Engineer: A tyrosine on one of the target's helices stands out, with the binder's first and second helices meeting around it. The target is an Imm-5-like domain-containing protein from Candidatus Scalindua sp., and the binder is a 64-residue, three-helix minibinder.

Target: MKKQIKKLKKLDPCVEAIEWLKDQDNRQQAWNDCGRGDWMLWLLGKQSGPPEGKKRKLLVLACCECAKLSLKYVKKGEKKPLIAIETAEKWVNGEATINEVRTAYAYAYASAASAAYASAAYAGVLKECADIVIKHYPEAPKL

Starting binder: MKNFKIIIALFFFFLLIILKQIGGATKEEKERMDKFFEETKKELDEPDKKILDEMEKSYKKIVN

Computed backbone of the complex, before any changes:
Amino acid sequence: MKKQIKKLKKLDPCVEAIEWLKDQDNRQQAWNDCGRGDWMLWLLGKQSGPPEGKKRKLLVLACCECAKLSLKYVKKGEKKPLIAIETAEKWVNGEATINEVRTAYAYAYASAASAAYASAAYAGVLKECADIVIKHYPEAPKL
Amino acid sequence: MKNFKIIIALFFFFLLIILKQIGGATKEEKERMDKFFEETKKELDEPDKKILDEMEKSYKKIVN
Repeated sequence: MKKQIKKLKKLDPCVEAIEWLKDQDNRQQAWNDCGRGDWMLWLLGKQSGPPEGKKRKLLVLACCECAKLSLKYVKKGEKKPLIAIETAEKWVNGEATINEVRTAYAYAYASAASAAYASAAYAGVLKECADIVIKHYPEAPKL
Repeated sequence: MKNFKIIIALFFFFLLIILKQIGGATKEEKERMDKFFEETKKELDEPDKKILDEMEKSYKKIVN
């Protein structure tokens, strides 16, 4: 892991991710066992190429799937959070502009929840995100 | 306090990750989220504040 950690440090990762990696056996095992989907998405983002490219669009779709995990905690009948995610999916298909995605995000933020009870711990949602990432990216990214 | 504030923060965190991937988060979008983190931490007990601090660290690495 020391060689992989040296390469990863050049990307300025979270210190917590580096400390966790010190205890892992190898790159693929660390990827398979990582419970932090946010760290995994960060790394994939560093390697996803230009915004119009196929790699970036695939990453956006994975991010949308992760964001959908939170929809069950949104107030029933509130659709602006879902519309924001769907607008990003439309951007992937060439059916929406970045400005339309930004506008949909701003509407979702302005409607920010008053009243969904959330039972899930942050760690549980990030683990589900890690599982989504591994489903789409089963092989650890090469550094 | 209840974890619903943390899940809402996580939702907006993922929305900003999406914006970063599409064309980058604007200064206004980052400032809005920074304010949300600051205000939400004032409402949380220490265990939940630490969770939000970790989320904020990750968010800043992704959007910057």

Analyst: That is the target's Tyr105. All structures and binding outcomes here are computed, not measured.

Engineer: The first step mutates the binder with Ile7Phe and Leu19Ala. What happens?

Analyst: The predicted effect is negative. Both sit in helix 1. Phe7 trades the target's Ala118 for Ala121 and Val125, while Ala19 no longer reaches its Val101 and Arg102, perhaps leaving a gap.

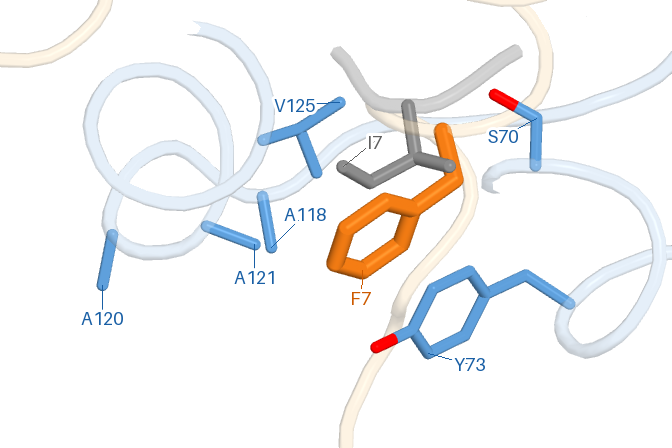
Ile7Phe near the target's Tyr73, Ala121 and Val125, with the old side chain gray, the new one orange and target residues blue. The close-ups each come from a single predicted structure, whose polar contacts are dashed; the discussion ignores those that don't recur across predictions.

Engineer: What about Leu16Arg and Ile22Arg?

Analyst: Binding is far less likely, by the model, which finds no reliable placement. Leu16 originally touches the target's Tyr105, and Ile22, ending helix 1, fills its pocket of Val60, Ala88, Trp91, Ile98 and Val101. Burying charge there is probably costly.

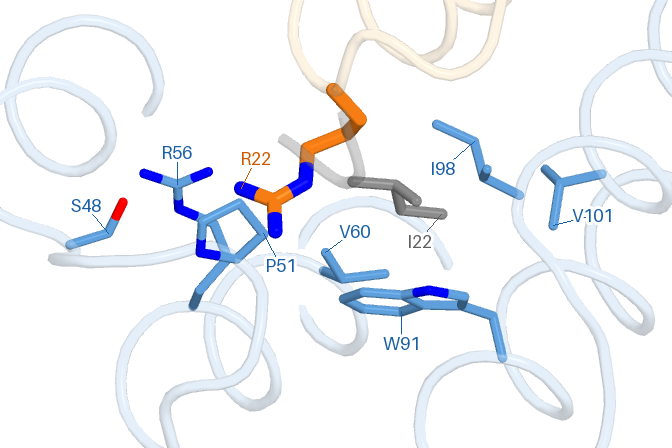
Ile22Arg, laid onto the earlier pose, near the target's Val60, Trp91 and Ile98.

Engineer: Phe13Met with Gln21Leu?

Analyst: This pair is predicted to improve binding and becomes the running best. In helix 1, Leu21 keeps the backbone hydrogen bond to the target's Arg56 and adds Val60, plausibly suiting that greasy patch. Met13 only grazes the target's Asp38, where Phe13 rests.

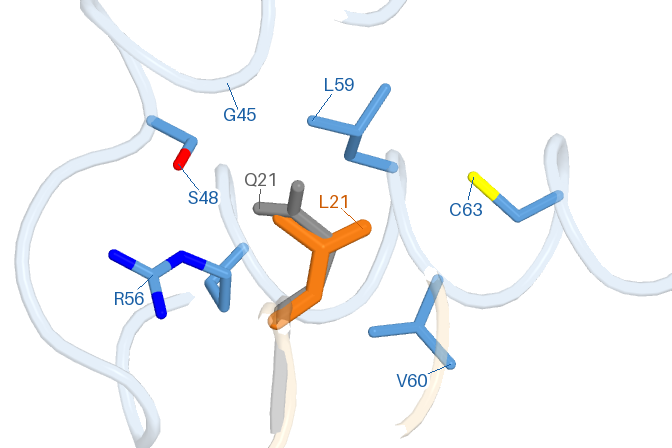
Gln21Leu beside the target's Arg56, Leu59 and Val60.

Engineer: Next come Ile22Tyr, Gly23Lys and Arg32Val.

Analyst: The predicted effect is strongly negative. Tyr22 loses the target's Val60, Ala88 and Val101, suggesting the ring fits poorly. Lys23, in the loop, gains a salt bridge to the target's Glu52, and Val32 stays against its Tyr109.

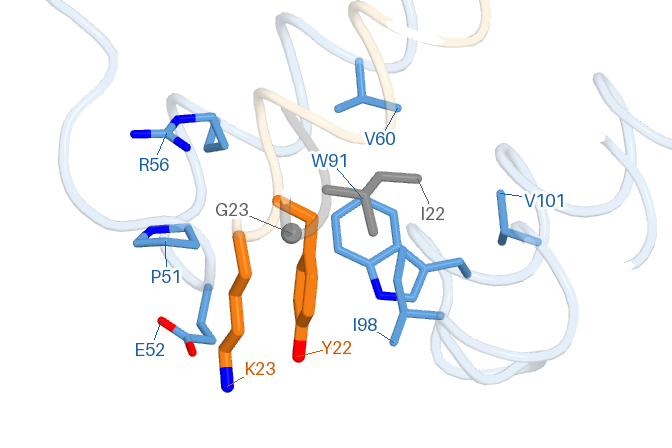
Ile22Tyr and Gly23Lys near the target's Glu52, Trp91 and Ile98.

Engineer: And Ile7Phe with Lys61Asn?

Analyst: They are predicted to impair binding. Asn61, in helix 3, gives up lysine's salt bridge and hydrogen bond to the target's Asp12. Phe7 again shifts toward the target's Val125. Either could be responsible.

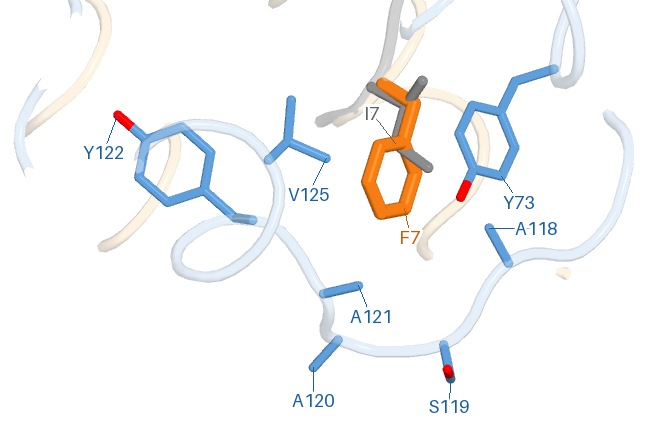
Ile7Phe among the target's Tyr73, Ala121 and Val125.

Engineer: How do Ile8Met, Ile18Leu and Ile22Met fare?

Analyst: Predicted binding is about the same, so the running best stands. Flexible, nonpolar Met22 reaches the same pocket residues as isoleucine. In helix 1, Leu18 adds the target's Val60 and Tyr105, and Met8 moves from its Ala116 to Ala115.

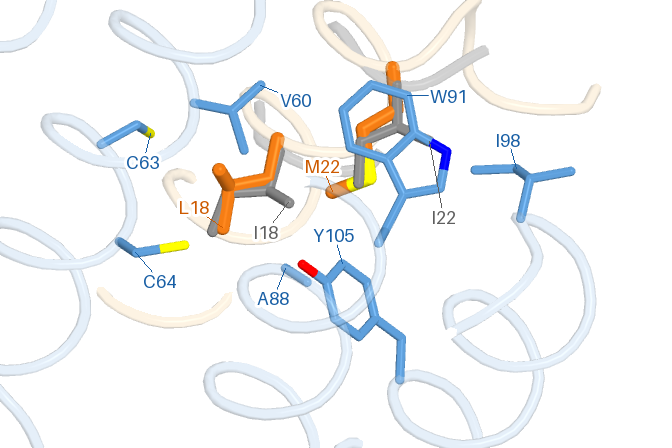
Ile22Met and Ile18Leu near the target's Val60, Cys63, Trp91 and Tyr105.

Engineer: Leu10Ile and Ile22Pro?

Analyst: The model makes binding much less likely. Pro22 loses the target's Ala88 and Val101 and, lacking a backbone NH, may distort the helix end. Ile10, in helix 1, exchanges the target's Val125 and Leu126 for Tyr122.

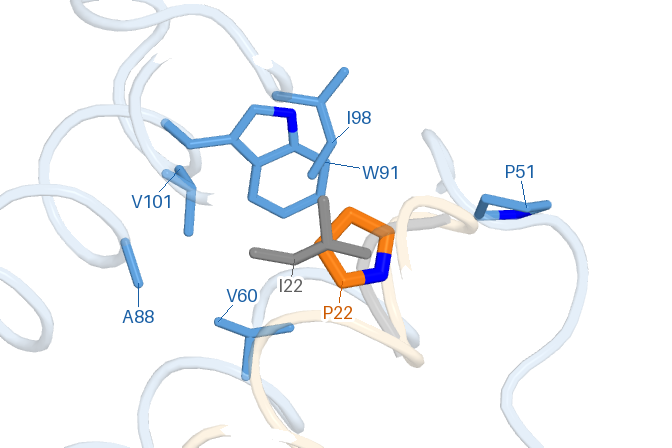
Ile22Pro beside the target's Val60, Trp91 and Ile98.

Engineer: What follows from Phe4Met, Phe11Thr, Met13Lys and Lys61Gly?

Analyst: A large predicted impairment. Thr11 hydrogen-bonds to the target's Ser70 but abandons the ring's contacts with Ala67, Pro81 and Ile85. Gly61 loses the target's Asp12, and Lys13 pairs with its Asp38 but approaches the like-charged Arg36. Met4 adds the target's Ala115. The blame cannot be divided.

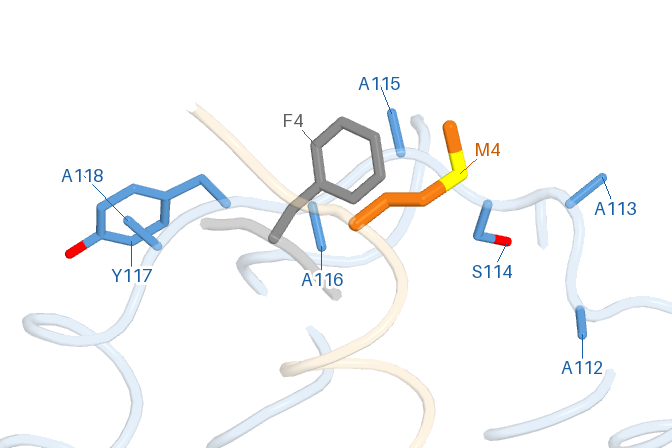
Phe4Met by the target's Ala115 and Ala116.

Engineer: Now Ile6Arg, Phe14Tyr, Leu21Pro and Glu29Val.

Analyst: The predicted effect is severely negative, with no dependable pose. Beforehand, Ile6 touches the target's Tyr122, Phe14 its Leu41 and Cys129, Leu21 its Arg56, and Glu29 its Arg102. Proline may disrupt helix 1, though any of these could contribute.

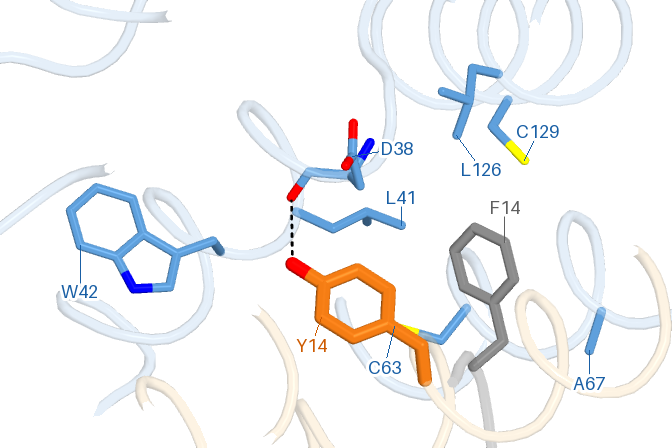
Phe14Tyr near the target's Leu41, Ala67 and Cys129.

Engineer: Gly23Thr and Arg32His?

Analyst: Binding becomes less likely, by the model. His32, in helix 2, stays against the target's Tyr109. Thr23 now leans on the target's Ile98, which the binder's Ile22 loses, so the loop may need glycine's flexibility.

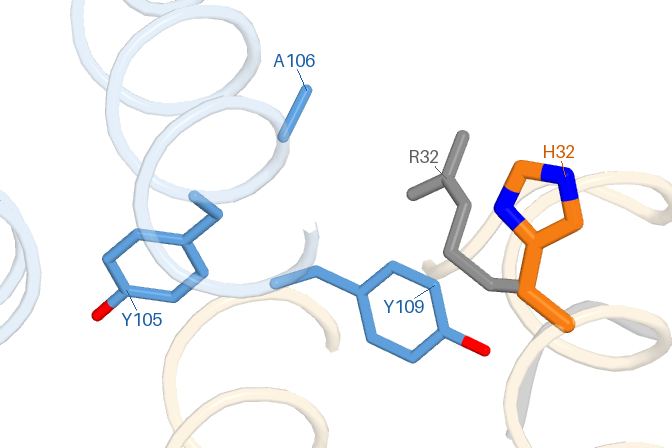
Arg32His beside the target's Tyr105, Ala106 and Tyr109.

Engineer: What about Asn3Met, Phe4Leu and Phe11Gln?

Analyst: They are predicted to impair binding. Met3 and Leu4, early in helix 1, gain contacts along the target's loop from Ala115 to Ala120. Gln11 loses the target's Ala67 and Ile85, and a polar amide probably suits that hollow poorly.

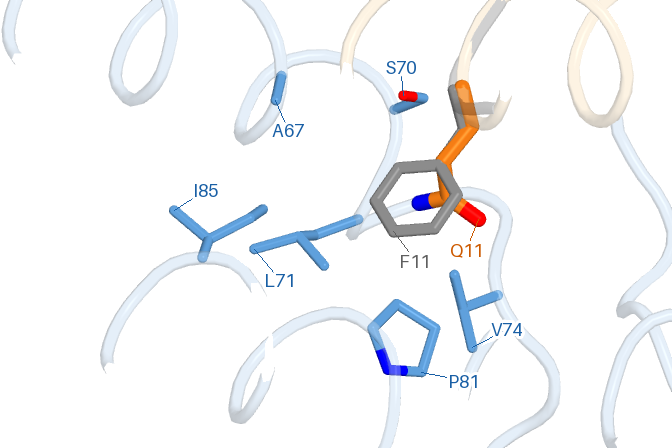
Phe11Gln near the target's Ala67, Ser70, Pro81 and Ile85.

Engineer: Phe11Trp, Phe12Trp and Leu19Ile?

Analyst: The predicted effect is negative. Trp11 also loses the target's Ala67 and Ile85, hinting that shape matters as well as greasiness. Neighboring Trp12 shifts from the target's Ala112 toward Tyr105, while Ile19 keeps leucine's partners.

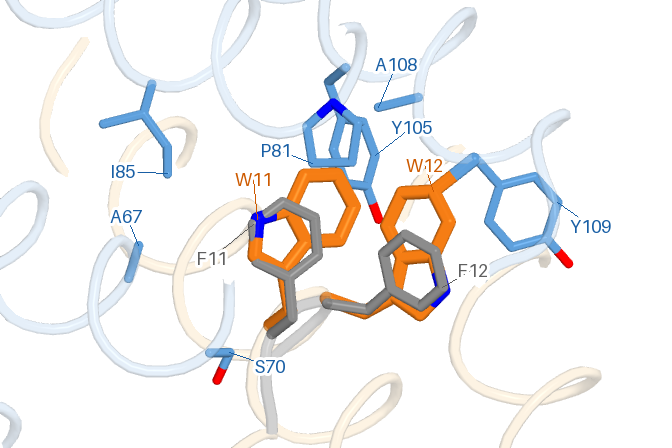
Phe11Trp and Phe12Trp near the target's Pro81, Tyr105, Ala108 and Tyr109.

Engineer: And Leu10Thr, Phe36Leu and Glu54Asp?

Analyst: This design is more likely to bind, by the model, and becomes the running best. The contacts don't explain why. Thr10 loses the target's Leu126, and Leu36 in helix 2 keeps its Tyr109. Asp54, in helix 3, swaps a salt bridge with the target's Arg36 for proximity to the like-charged Glu16.

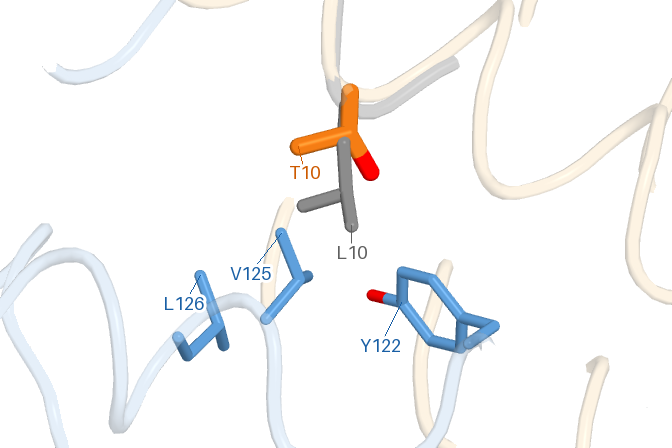
Leu10Thr beside the target's Tyr122, Val125 and Leu126.

Engineer: Phe4Ile, Ala25Pro and Asp34Lys?

Analyst: Predicted binding is essentially unchanged, and none is kept. Ile4 holds the target's Tyr117 and trades Ala118 for Tyr73. Pro25 in the loop and Lys34 in helix 2 make no lasting contact.

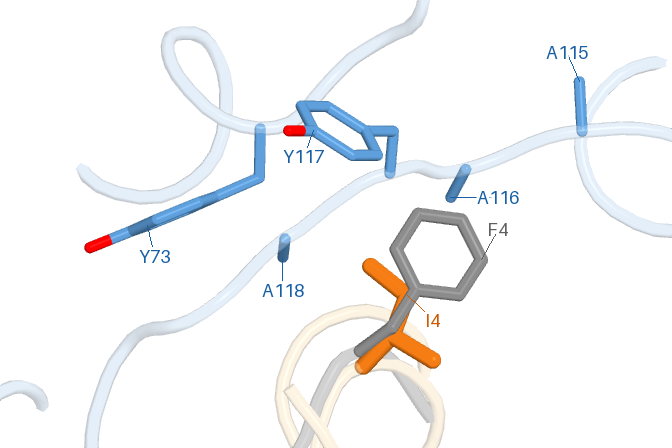
Phe4Ile near the target's Tyr73, Tyr117 and Ala118.

Engineer: How about Phe4Trp, Phe14Tyr and Lys61Gln?

Analyst: The model rates binding less likely. Gln61 hydrogen-bonds to the target's backbone but loses the Asp12 salt bridge. Tyr14 keeps phenylalanine's partners, possibly burying its hydroxyl, and Trp4 loses the target's Ala118.

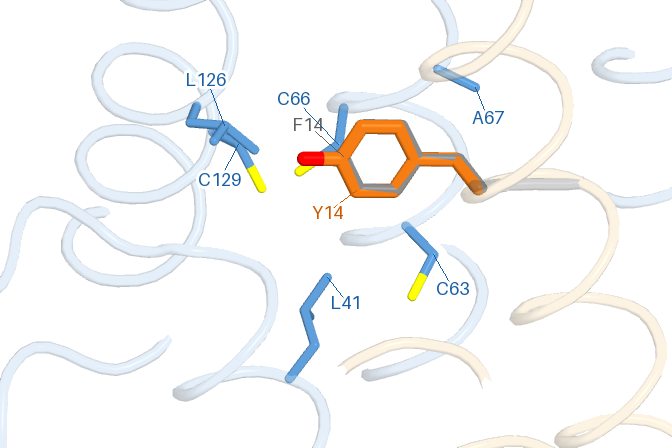
Phe14Tyr among the target's Leu41, Cys66, Ala67 and Cys129.

Engineer: Phe4Leu, Leu19Met, Leu21Met and Glu29Gln?

Analyst: The predicted effect is neutral, leaving the running best in place. Met19 keeps its partners, Met21 trades the target's Val60 for Gly45, and Leu4 adds its Ala115 and Ala116. Gln29, in helix 2, drops the salt bridge to the target's Arg102, which therefore seems dispensable here.

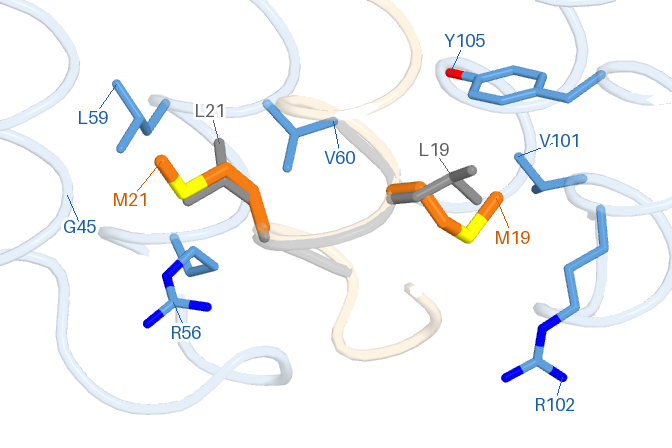
Leu21Met and Leu19Met near the target's Arg56, Leu59, Val101 and Tyr105.

Engineer: Lys20Ile with Glu29Gly?

Analyst: That pair is predicted to impair binding. Ile20, like the lysine, only brushes the target's Arg56. Gly29 loses its contacts with the target's Arg102 and Tyr105. Since glutamine seems tolerated, glycine may be loosening helix 2.

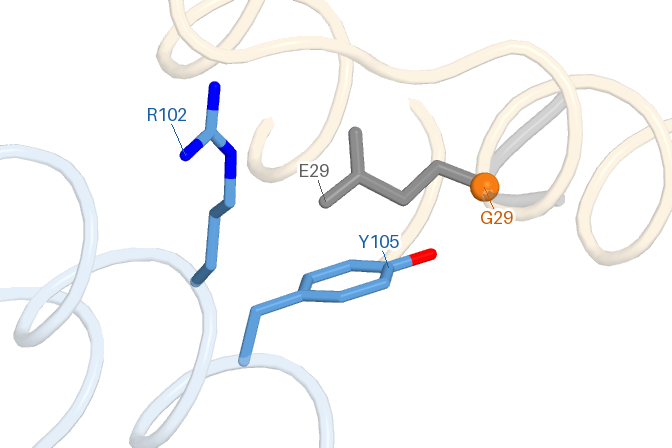
Glu29Gly beside the target's Arg102 and Tyr105.

Engineer: Phe12Leu, Ile17Leu and Leu21Phe?

Analyst: Binding is less likely, by the model. Leu12 keeps the target's Tyr109 but loses Tyr105, Ala108 and Ala112, a surface that a flat ring probably covers better. Phe21 swaps the target's Val60 for Gly45 and Cys63, and Leu17 loses a faint contact with that cysteine.

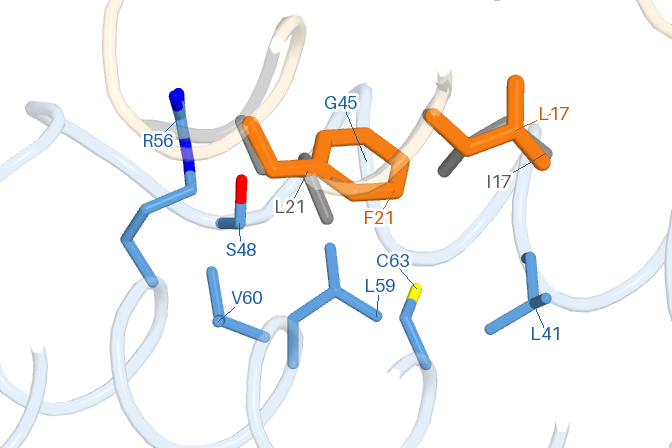
Leu21Phe and Ile17Leu near the target's Gly45, Arg56, Leu59 and Cys63.

Engineer: What about Phe4Ile, Ala9Val, Leu15Asn and Ala25Pro?

Analyst: The predicted effect is positive, and all are kept. Ile4 adds the target's Ala116, Asn15 keeps its Tyr105 but loses Ala84, and Val9 and Pro25 make no steady contact. Ile4 and Pro25 also appear in a neutral step, which points tentatively to Val9 or Asn15 in helix 1, though the contacts offer no clear reason.

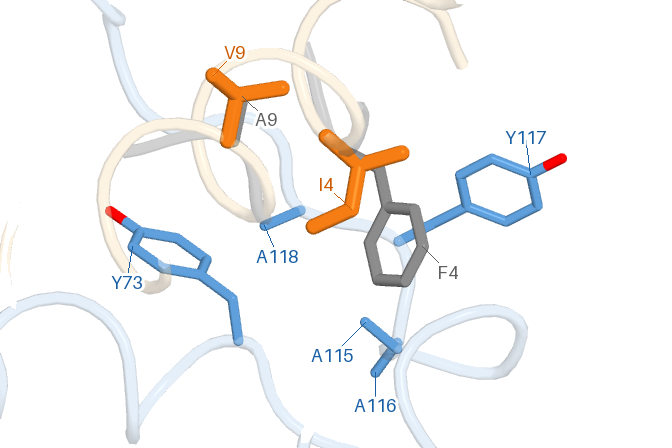
Phe4Ile and Ala9Val, with the target's Ala116, Tyr117 and Ala118.

Engineer: Which design is best overall?

Analyst: That one, which the model makes far more likely to bind than the start. It carries Phe4Ile, Ala9Val, Leu10Thr, Phe13Met, Leu15Asn, Gln21Leu, Ala25Pro, Phe36Leu and Glu54Asp.

Final binder: MKNIKIIIVTFFMFNLIILKLIGGPTKEEKERMDKLFEETKKELDEPDKKILDDMEKSYKKIVN

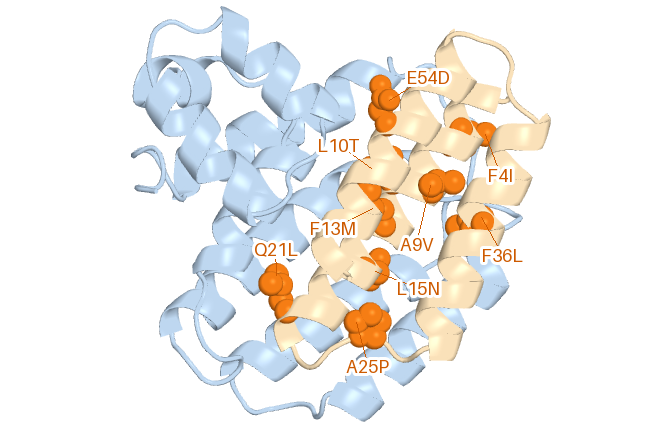
The final complex, with the target pale blue, the binder pale orange and side chains that differ from the start as orange spheres.

Engineer: So what does this target want?

Analyst: The predictions favor a largely nonpolar helix 1, with phenylalanine at binder positions 11, 12 and 14, against the target's Ile85, Tyr109 and Leu41 respectively. They favor isoleucine at 7, leucine or methionine at 19 and 21, and isoleucine or methionine at 22, in the target's Trp91 pocket. At the edges, they favor Gly23 in the binder's loop and its Lys61 facing the target's Asp12.

Designs fare worse in the model with arginine, tyrosine or proline at 22, polar or larger residues at 11, tyrosine at 14, proline at 21 or glycine at 29. Every step combines mutations, so these preferences remain inferences.